This site on a DUF7793 domain-containing protein from Flavobacteriales poses a mixed chemical problem: an antibody must pair with exposed backbone, cover small nonpolar patches and accommodate charges of both signs. The structures and binding effects described here are computed, so they are plausible estimates rather than measurements.

Target: MQKNAYLENDFCEYWIDEYGVVHEIFKSTFRHLDLPVAKQIVADRLKVSAGVARPLYVELGKATKMDRAANRYLSTGPAMECLTATGILVRDQIEKLGANLYTGFFQPSVPTKFFTDKEKAMTWLRNYTQDALN

Starting antibody Fv: VH: QVQLLQSGAELVRPGSSVKISCKASGYTFTGRRMHWVKQRPGQGLEWIGQINPKNGKTHYNGNFRDKATLTADKSSSTAYMHLSSLTSEDSAVYFCARFNLSRNAFDYWGQGTLVTVSA VL: DIQMTQSPASLSVSVGETVTITCRASENIKYSLIWYQQKQGKSPQLLVYAASRLEDGVPSRFSGSGSGTQYSLKINSLQSEDFGSYYCQHNNPRTTTFGAGTKLEIK

Structure prediction before any mutation:
Amino acid sequence: MQKNAYLENDFCEYWIDEYGVVHEIFKSTFRHLDLPVAKQIVADRLKVSAGVARPLYVELGKATKMDRAANRYLSTGPAMECLTATGILVRDQIEKLGANLYTGFFQPSVPTKFFTDKEKAMTWLRNYTQDALN
Amino acid sequence: QVQLLQSGAELVRPGSSVKISCKASGYTFTGRRMHWVKQRPGQGLEWIGQINPKNGKTHYNGNFRDKATLTADKSSSTAYMHLSSLTSEDSAVYFCARFNLSRNAFDYWGQGTLVTVSA
Amino acid sequence: DIQMTQSPASLSVSVGETVTITCRASENIKYSLIWYQQKQGKSPQLLVYAASRLEDGVPSRFSGSGSGTQYSLKINSLQSEDFGSYYCQHNNPRTTTFGAGTKLEIK
């Protein structure tokens, strides 16, 4: 898989694949998503996206806690800039259920969907690339 | 190895038309958009328009909407630009350039086609 | 449409000098800024994308920077092969805008 515009911080790796999908992959050591971390992961995603609205693929890894303030920040306002859709890989159906309740409550401004299968996530996200939308 | 090979130089009269070709090789032609750019002698780059070879959809610079027509032939992996009603203002080098979606940039360019419009 | 103002229009410099070329956008373009190099009589070549990312094979003496409306291309320790013209560009999904260009000449 070709990795364009690769960027890494203490929490995540980012790149753009050959289809124009942004990958945001949390490191295996990552545990707790608080507001400062949420702000940094958005800032770095925006730098990678470089002003182009793209679908986002996320792997949360072993994250076990997300603060309410971080959830709110990631769901609205500047955190949704340069996104056309978000697909989030979760490890099992229990995480998918919890994630679906979260998105129903905060109602993100772009299509947001949780998956247990990476290839299904990628197939869905490719419908939201600039080539697909234009 | 990606290559964009353009047709040769054209010497034409005012009021006529010309069709420039850009043959792509080394990648899947229908997988990338193709752009066209004008450069008058000693001057800068001016965007003409783009075509999606997969479906033929185009977008044009408004200054070229009545001047240029972009087409693509999937079977020969060739993009075309037709320039109509030529005047001396159309004398320039014309480039095709491949769009890279992930870099949001033109990553490969043709060698250019010189068009000279002379009475 | 977004306007790109590139400066200077031309620059006369010697090998070994450091050069900075600037490009100003009429609105915030969020790092969506590209640089091309065009040597005399040749096609443009991609140099920098996403404001600061070097294309493969571009020497490290080139660097791009900036944010918002203001962007720069810097060439440290200029070499003889660096002379030519430089263009900034911004792309939208349906349109594209080039700066007017900067001609870099031997002093």
């Amino acid at each position: 898989m070709q990795k364009n515009a690769y960027l890494e911080n203490d929490f995540c790796e980012y790149w753009i694949d050959e289809y124009g999908v942004v990958h945001e992959i949390f490191k295996s050591t990552f545990r707790h998503l608080d507001l400062p971390v949420a702000k940094q992961i958005v800032a770095d995603r925006l730098k990678v996206s470089a002003g182009v609205a793209r679908p986002l693929y996320v792997e949360l890894g072993k994250a076990t806690k997300m603060d309410r303030a971080a959830n709110r920040y990631l769901s609205t306002g500047p955190a949704m800039e340069c996104l056309t859709a978000t697909g989030i890989l979760v490890r099992d159906q229990i995480e998918k259920l919890g994630a679906n309740l979260y998105t129903g409550f905060f109602q993100p401004s772009v299509p947001t969907k949780f998956f247990t299968d990476k290839e299904k996530a990628m197939t869905w996200l490719r419908n939201y690339t600039q080539d697909a939308l234009n | 190895q990606v290559q964009l090979l353009q047709s040769g130089a054209e010497l034409v009269r005012p009021g006529s038309s010309v069709k420039i070709s850009c043959k792509a090789s080394g990648y899947t032609f229908t997988g990338r958009r193709m752009h066209w750019v004008k450069q008058r002698p000693g001057q800068g780059l001016e965007w003409i328009g783009q075509i999606n070879p997969k479906n033929g959809k185009t977008h044009y610079n408004g200054n070229f909407r009545d001047k240029a027509t972009l087409t693509a032939d999937k079977s020969s992996s060739t993009a075309y630009m037709h320039l109509s009603s030529l005047t001396s203002e159309d004398s320039a080098v014309y480039f095709c350039a491949r769009f890279n979606l992930s870099r949001n940039a033109f990553d490969y360019w043709g060698q250019g086609t010189l068009v000279t419009v002379s009475a | 449409d977004i306007q790109m103002t590139q400066s200077p229009a031309s620059l006369s410099v010697s090998v070994g000098e450091t050069v900075t070329i600037t490009c100003r956008a009429s609105e915030n373009i969020k790092y969506s800024l590209i640089w091309y190099q065009q040597k005399q009589g040749k096609s443009p070549q991609l140099l920098v994308y996403a404001a600061s990312r070097l294309e493969d094979g571009v020497p490290s003496r080139f660097s791009g920077s900036g944010s918002g409306t203001q962007y720069s291309l810097k060439i440290n320790s200029l070499q003889s092969e660096d002379f030519g013209s430089y263009y900034c560009q911004h792309n939208n999904p349906r349109t594209t805008t080039f700066g007017a260009g900067t001609k870099l000449e031997i002093k």

Numbering is sequential along each chain. Antibody residues are marked heavy or light, and all others belong to the target. At the start, CDR-H3 lies against N4, D17, G20, V52 and R54, while heavy R33 pairs with D131. CDR-L1 covers K47, A50 and G51, and CDR-L2 reaches A5 and Y6. Each step modifies the parent sequence, the best design so far.

## Step 1: Heavy 104 and light 94

With heavy N104→T and light R94→Y, computed binding goes down sharply. In the parent sequence, heavy N104 of CDR-H3 rests against V52, while light R94 of CDR-L3 only grazes N134. The variant has no reliable pose. Branched threonine may fit poorly against V52, but either change could be responsible, and neither is kept.

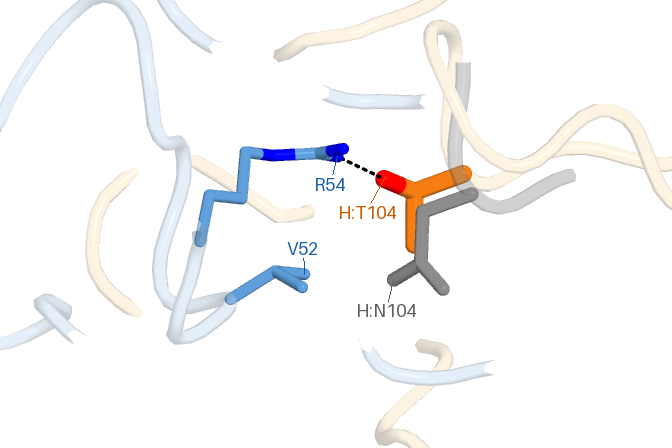
Heavy N104→T beside V52 and R54, with the old side chain gray, the new one orange and target residues blue. Only one of the repeated predictions is pictured each time, with dashes for its possible hydrogen bonds; some don't hold up in repeat predictions, and the text doesn't count them.

## Step 2: Heavy 33 and light 30

Heavy R33→M with light K30→R is predicted to diminish binding greatly. Methionine in CDR-H1 cannot form arginine's salt bridge to D131. Light R30 keeps the backbone hydrogen bond to G51 and trades packing there for a salt bridge to E81, while heavy N52 gains a bond to the N134 backbone. The lost D131 pairing plausibly outweighs these gains, and both changes are dropped.

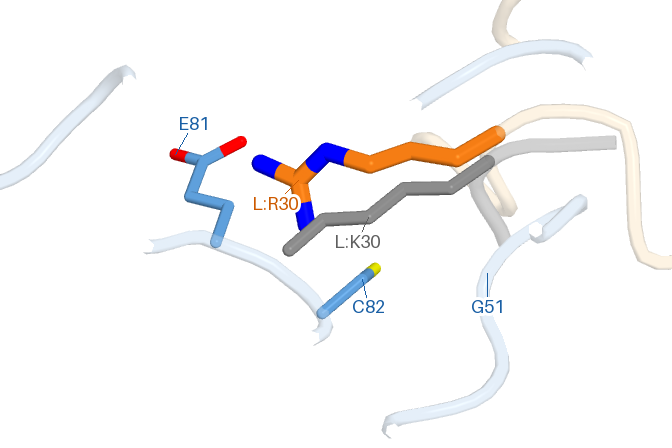
Light K30→R with G51, E81 and C82.

## Step 3: Light 31, 32 and 93

After light Y31→R, S32→N and P93→F, predicted affinity decreases steeply. Light Y31 originally lies across K47 and A50, whereas light S32 and P93 only skim the target. Arginine might be repelled by K47, and the larger replacements might crowd the interface, but no dependable pose shows this. The parent sequence stays.

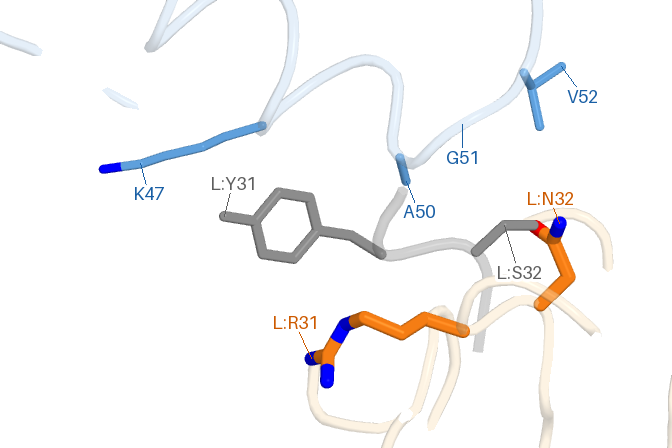
Light Y31→R and S32→N near K47, A50, G51 and V52.

## Step 4: Heavy 101 and 104, light 31

Combining heavy L101→M, heavy N104→D and light Y31→I sends computed binding far down. Heavy M101 still holds R54 and D131, exchanging G20 for Y19, and heavy D104 remains against V52. Light I31 keeps A50 but loses K47, and light R53 loses its bonds to the A5 and Y6 backbone. Removing the aromatic ring or placing a charge against nonpolar valine could each be costly. All three changes are discarded.

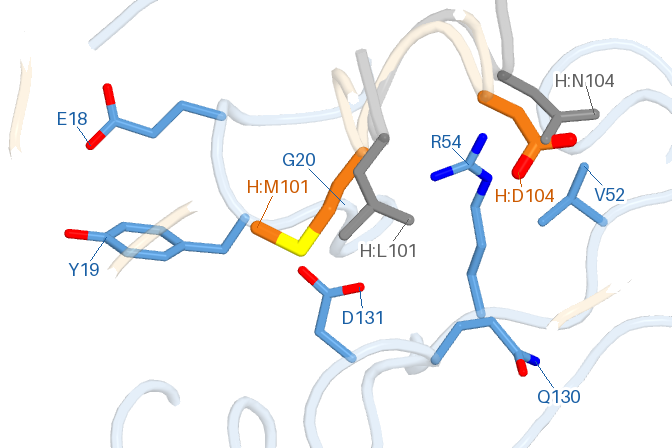
Heavy L101→M and N104→D among Y19, G20, V52, R54 and D131.

## Step 5: Heavy 101

Heavy L101→R leaves predicted affinity about the same. Arginine preserves the backbone bond to R54 and the G20 contact, adds contacts with Y19 and the E18 backbone, and replaces packing on D131 with a salt bridge. The cost of desolvating and ordering a long charged side chain may cancel these gains. Leucine stays.

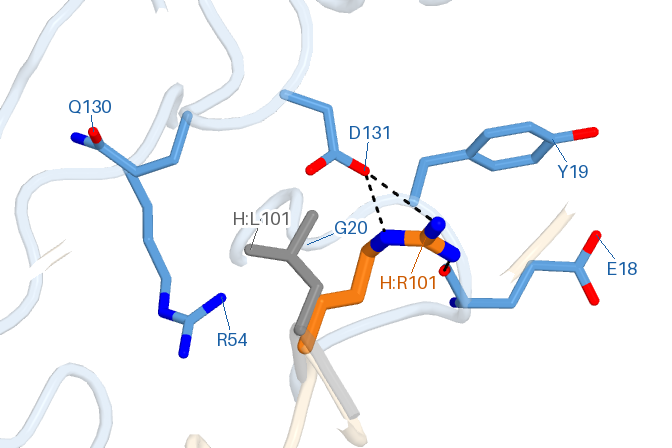
Heavy L101→R with E18, Y19, G20, R54 and D131.

## Step 6: Heavy 102 and light 94

With heavy S102→R and light R94→A, predicted affinity decreases. Heavy R102 retains serine's contacts with N4, D17 and R54 and extends to I16 and E18, while light A94 gives up a faint touch on N134. Elsewhere, heavy R103 loses its bond to N4, and light R53 shifts from the backbone of A5 and Y6 to that of K47 and V48. The added bulk may disturb the wider fit. Neither change is retained.

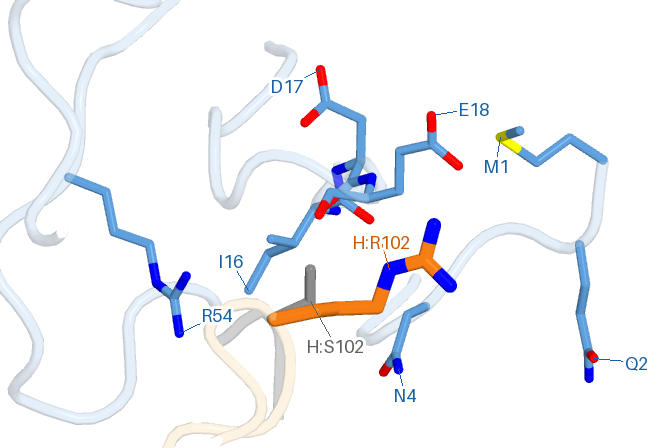
Heavy S102→R near N4, I16, D17, E18 and R54.

## Step 7: Light 30, 31 and 32

Light K30→I, Y31→F and S32→F are predicted to diminish binding severely. In the parent sequence, this part of CDR-L1 bonds to the G51 backbone and covers K47 and A50. The variant cannot be placed with confidence. Phenylalanine may be too large for light 32, though the loop also loses a charge and its hydroxyls here. The set is dropped.

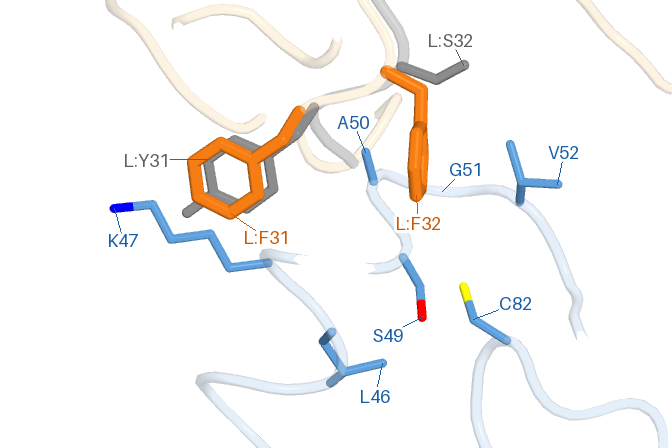
Light Y31→F and S32→F, laid onto the parent sequence's pose, near K47, A50, G51 and V52.

## Step 8: Light 29, 30 and 53

Under light I29→N, K30→F and R53→L, computed binding goes down heavily. Leucine cannot reproduce the side-chain hydrogen bonds from light R53 to the A5 and Y6 backbone. Light I29 scarcely meets G51, but may support the loop that holds light K30 against it. Without a trustworthy pose these remain inferences, and the parent sequence stands.

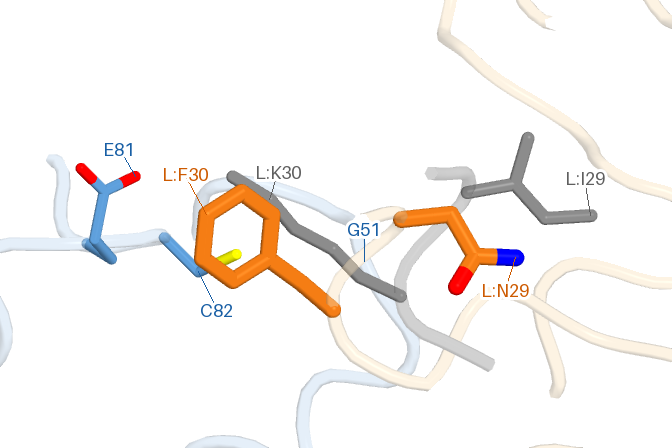
Light I29→N and K30→F with G51, E81 and C82.

## Step 9: Light 55 and 93

Light E55→A together with light P93→T is predicted to boost binding. Light 55 in CDR-L2 has no stable target contact before or after, and light 93 still only brushes Q130 and N134, so their own contacts do not explain the result. The effect may be indirect: framework residue light Y49 gains a bond to the A5 backbone, and heavy S102 bonds to the G20 backbone as heavy L101 loses its packing there. Both changes enter the parent sequence.

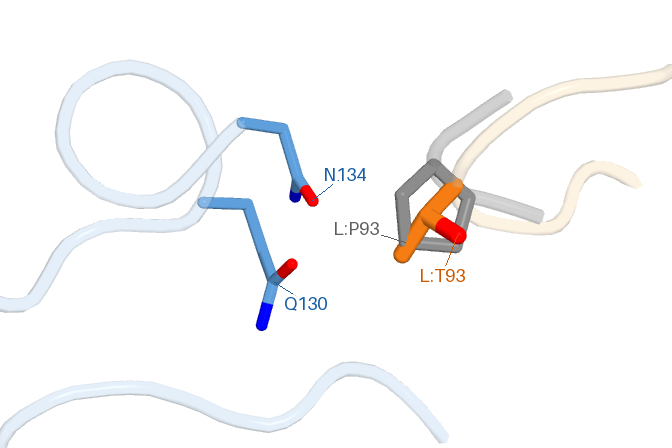
Light P93→T beside Q130 and N134.

## Step 10: Heavy 101 and 103, light 32

With heavy L101→I, heavy R103→L and light S32→G, predicted affinity increases. Heavy I101 keeps R54 and D131 and adds packing against Y19 and Q130. Heavy L103 leans on N4 instead of hydrogen bonding to it. Heavy S102 now bonds to N4 and the I16 backbone, releasing the E18 and G20 backbone. Light G32 stays at the fringe of A50. A snugger CDR-H3 fit is plausible, although no change is isolated. All three carry forward.

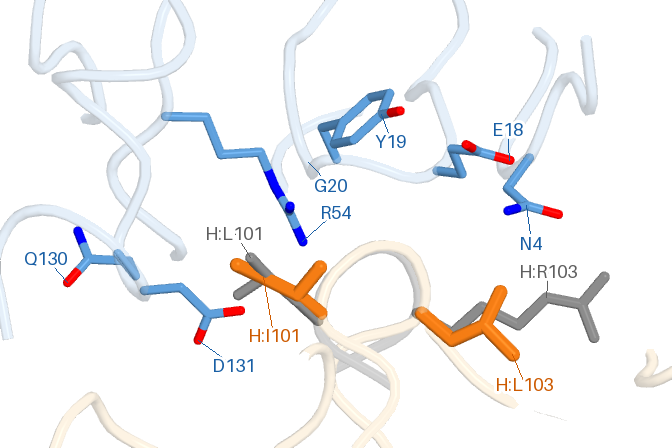
Heavy L101→I and R103→L among N4, Y19, R54, Q130 and D131.

## Step 11: Heavy 31 and 102, light 49

Heavy G31→R, heavy S102→I and light Y49→N bring computed binding down. Heavy I102 presses against N4, I16 and E18, but serine's hydrogen bonds to N4, I16 and D17 disappear, and its neighbors lose packing. Light N49 gives up tyrosine's hold on A5, while heavy 31 remains peripheral. Lost polar pairing at either site could explain the decline, and the changes are set aside.

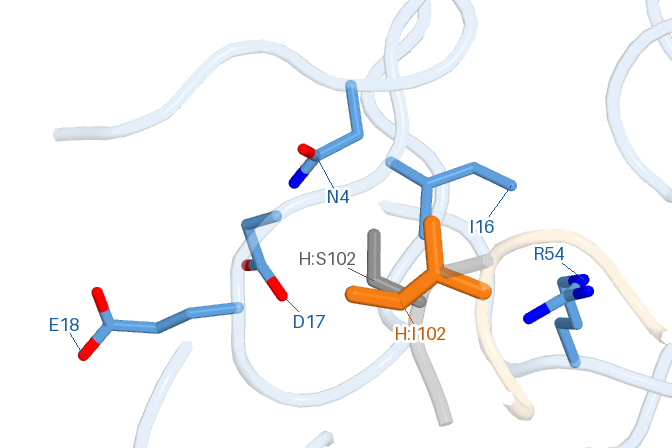
Heavy S102→I with N4, I16, D17, E18 and R54.

## Step 12: Light 29

Light I29→E alone is predicted to diminish binding drastically. Isoleucine makes only glancing contact with A50 and G51, yet the variant has no credible pose. This position commonly anchors CDR-L1 in the antibody's core, so a charge may distort the loop. That reading also fits the polar asparagine in step 8. Isoleucine is retained.

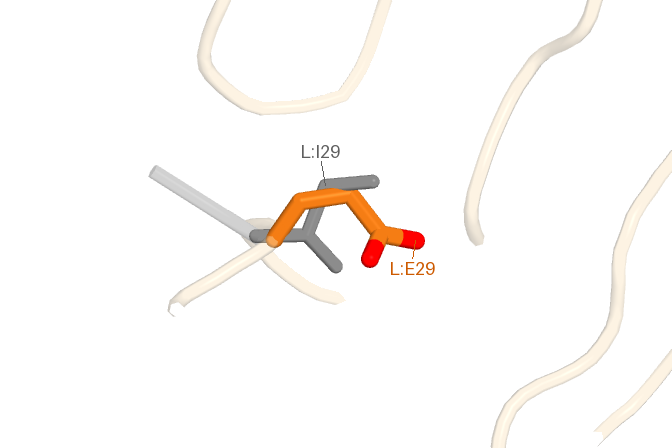
Light I29→E laid onto the parent sequence's pose, with no target residue close enough to draw.

## Step 13: Heavy 101

On making heavy I101→K, predicted affinity decreases. Lysine keeps Y19 and the backbone bond to R54, but exchanges packing against Q130 and D131 for a salt bridge to D131. Heavy S102 also loses its bonds to I16 and R54. As in step 5, an added charge brings no net benefit, perhaps because heavy R33 already pairs with D131. The parent sequence is unchanged.

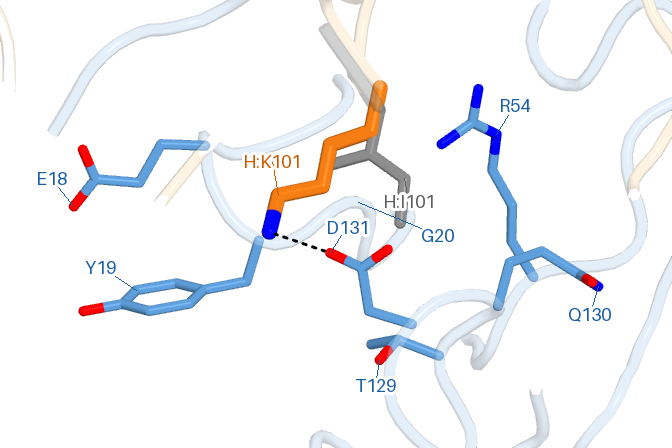
Heavy I101→K near Y19, R54, Q130 and D131.

## Step 14: Light 52

With light S52→D, computed binding goes up. Serine at this CDR-L2 position makes no lasting contact, whereas aspartate forms a salt bridge with K47. Light R53 also comes close to K47, and the carboxylate may offset the repulsion between them. The change is kept.

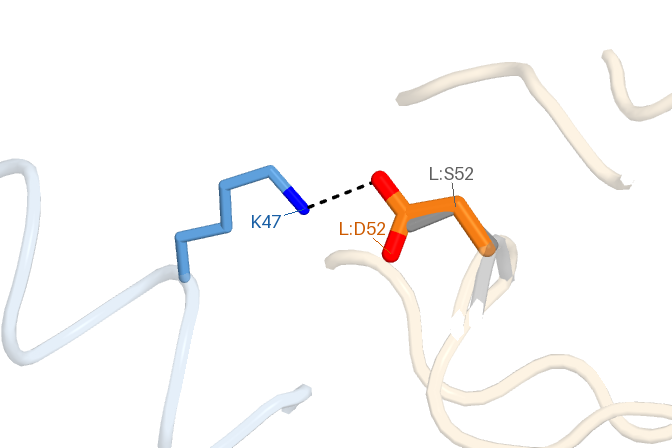
Light S52→D beside K47.

## The resulting design

The best design comes from step 14, with predicted affinity far above that of the start. It carries heavy L101→I and R103→L, plus light S32→G, S52→D, E55→A and P93→T.

Final sequence: VH: QVQLLQSGAELVRPGSSVKISCKASGYTFTGRRMHWVKQRPGQGLEWIGQINPKNGKTHYNGNFRDKATLTADKSSSTAYMHLSSLTSEDSAVYFCARFNISLNAFDYWGQGTLVTVSA VL: DIQMTQSPASLSVSVGETVTITCRASENIKYGLIWYQQKQGKSPQLLVYAADRLADGVPSRFSGSGSGTQYSLKINSLQSEDFGSYYCQHNNTRTTTFGAGTKLEIK

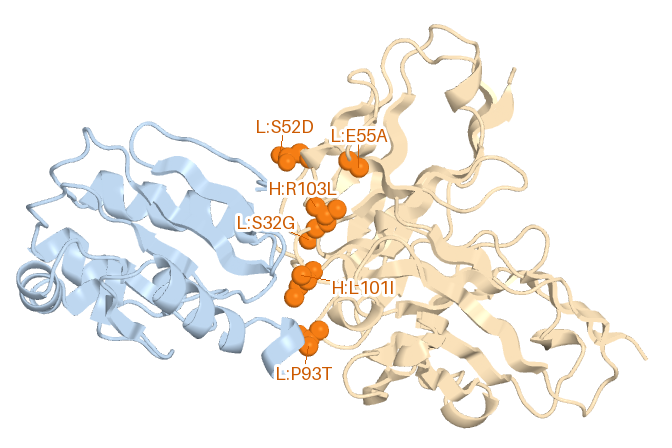
The final complex, with the target pale blue, the antibody pale orange and side chains that differ from the start as orange spheres.

## What this target wants

In the heavy chain, the predictions favor arginine at 33 to pair with D131, and a small hydrogen-bonding serine at 102 facing N4, I16 and D17. Aliphatic residues flank that serine, with heavy I101 against D131 and heavy L103 against N4. The loop's backbone engages R54, and neutral heavy N104 covers V52.

In the light chain, they favor hydrophobic I29 supporting the backbone bond from light K30 to target G51, tyrosine at light 31 over K47 and A50, and aspartate at light 52 for K47. Light Y49 and R53 supply hydrogen bonds to the backbone of A5 and Y6.

The predictions argue most directly against glutamate at light 29 and lysine at heavy 101. Bulk at heavy 102 or light 32 and removal of heavy R33 or light Y31 also look unfavorable, though only combined changes test them. Overall, they favor adding a contact where it leaves the existing packing and hydrogen bonds largely intact.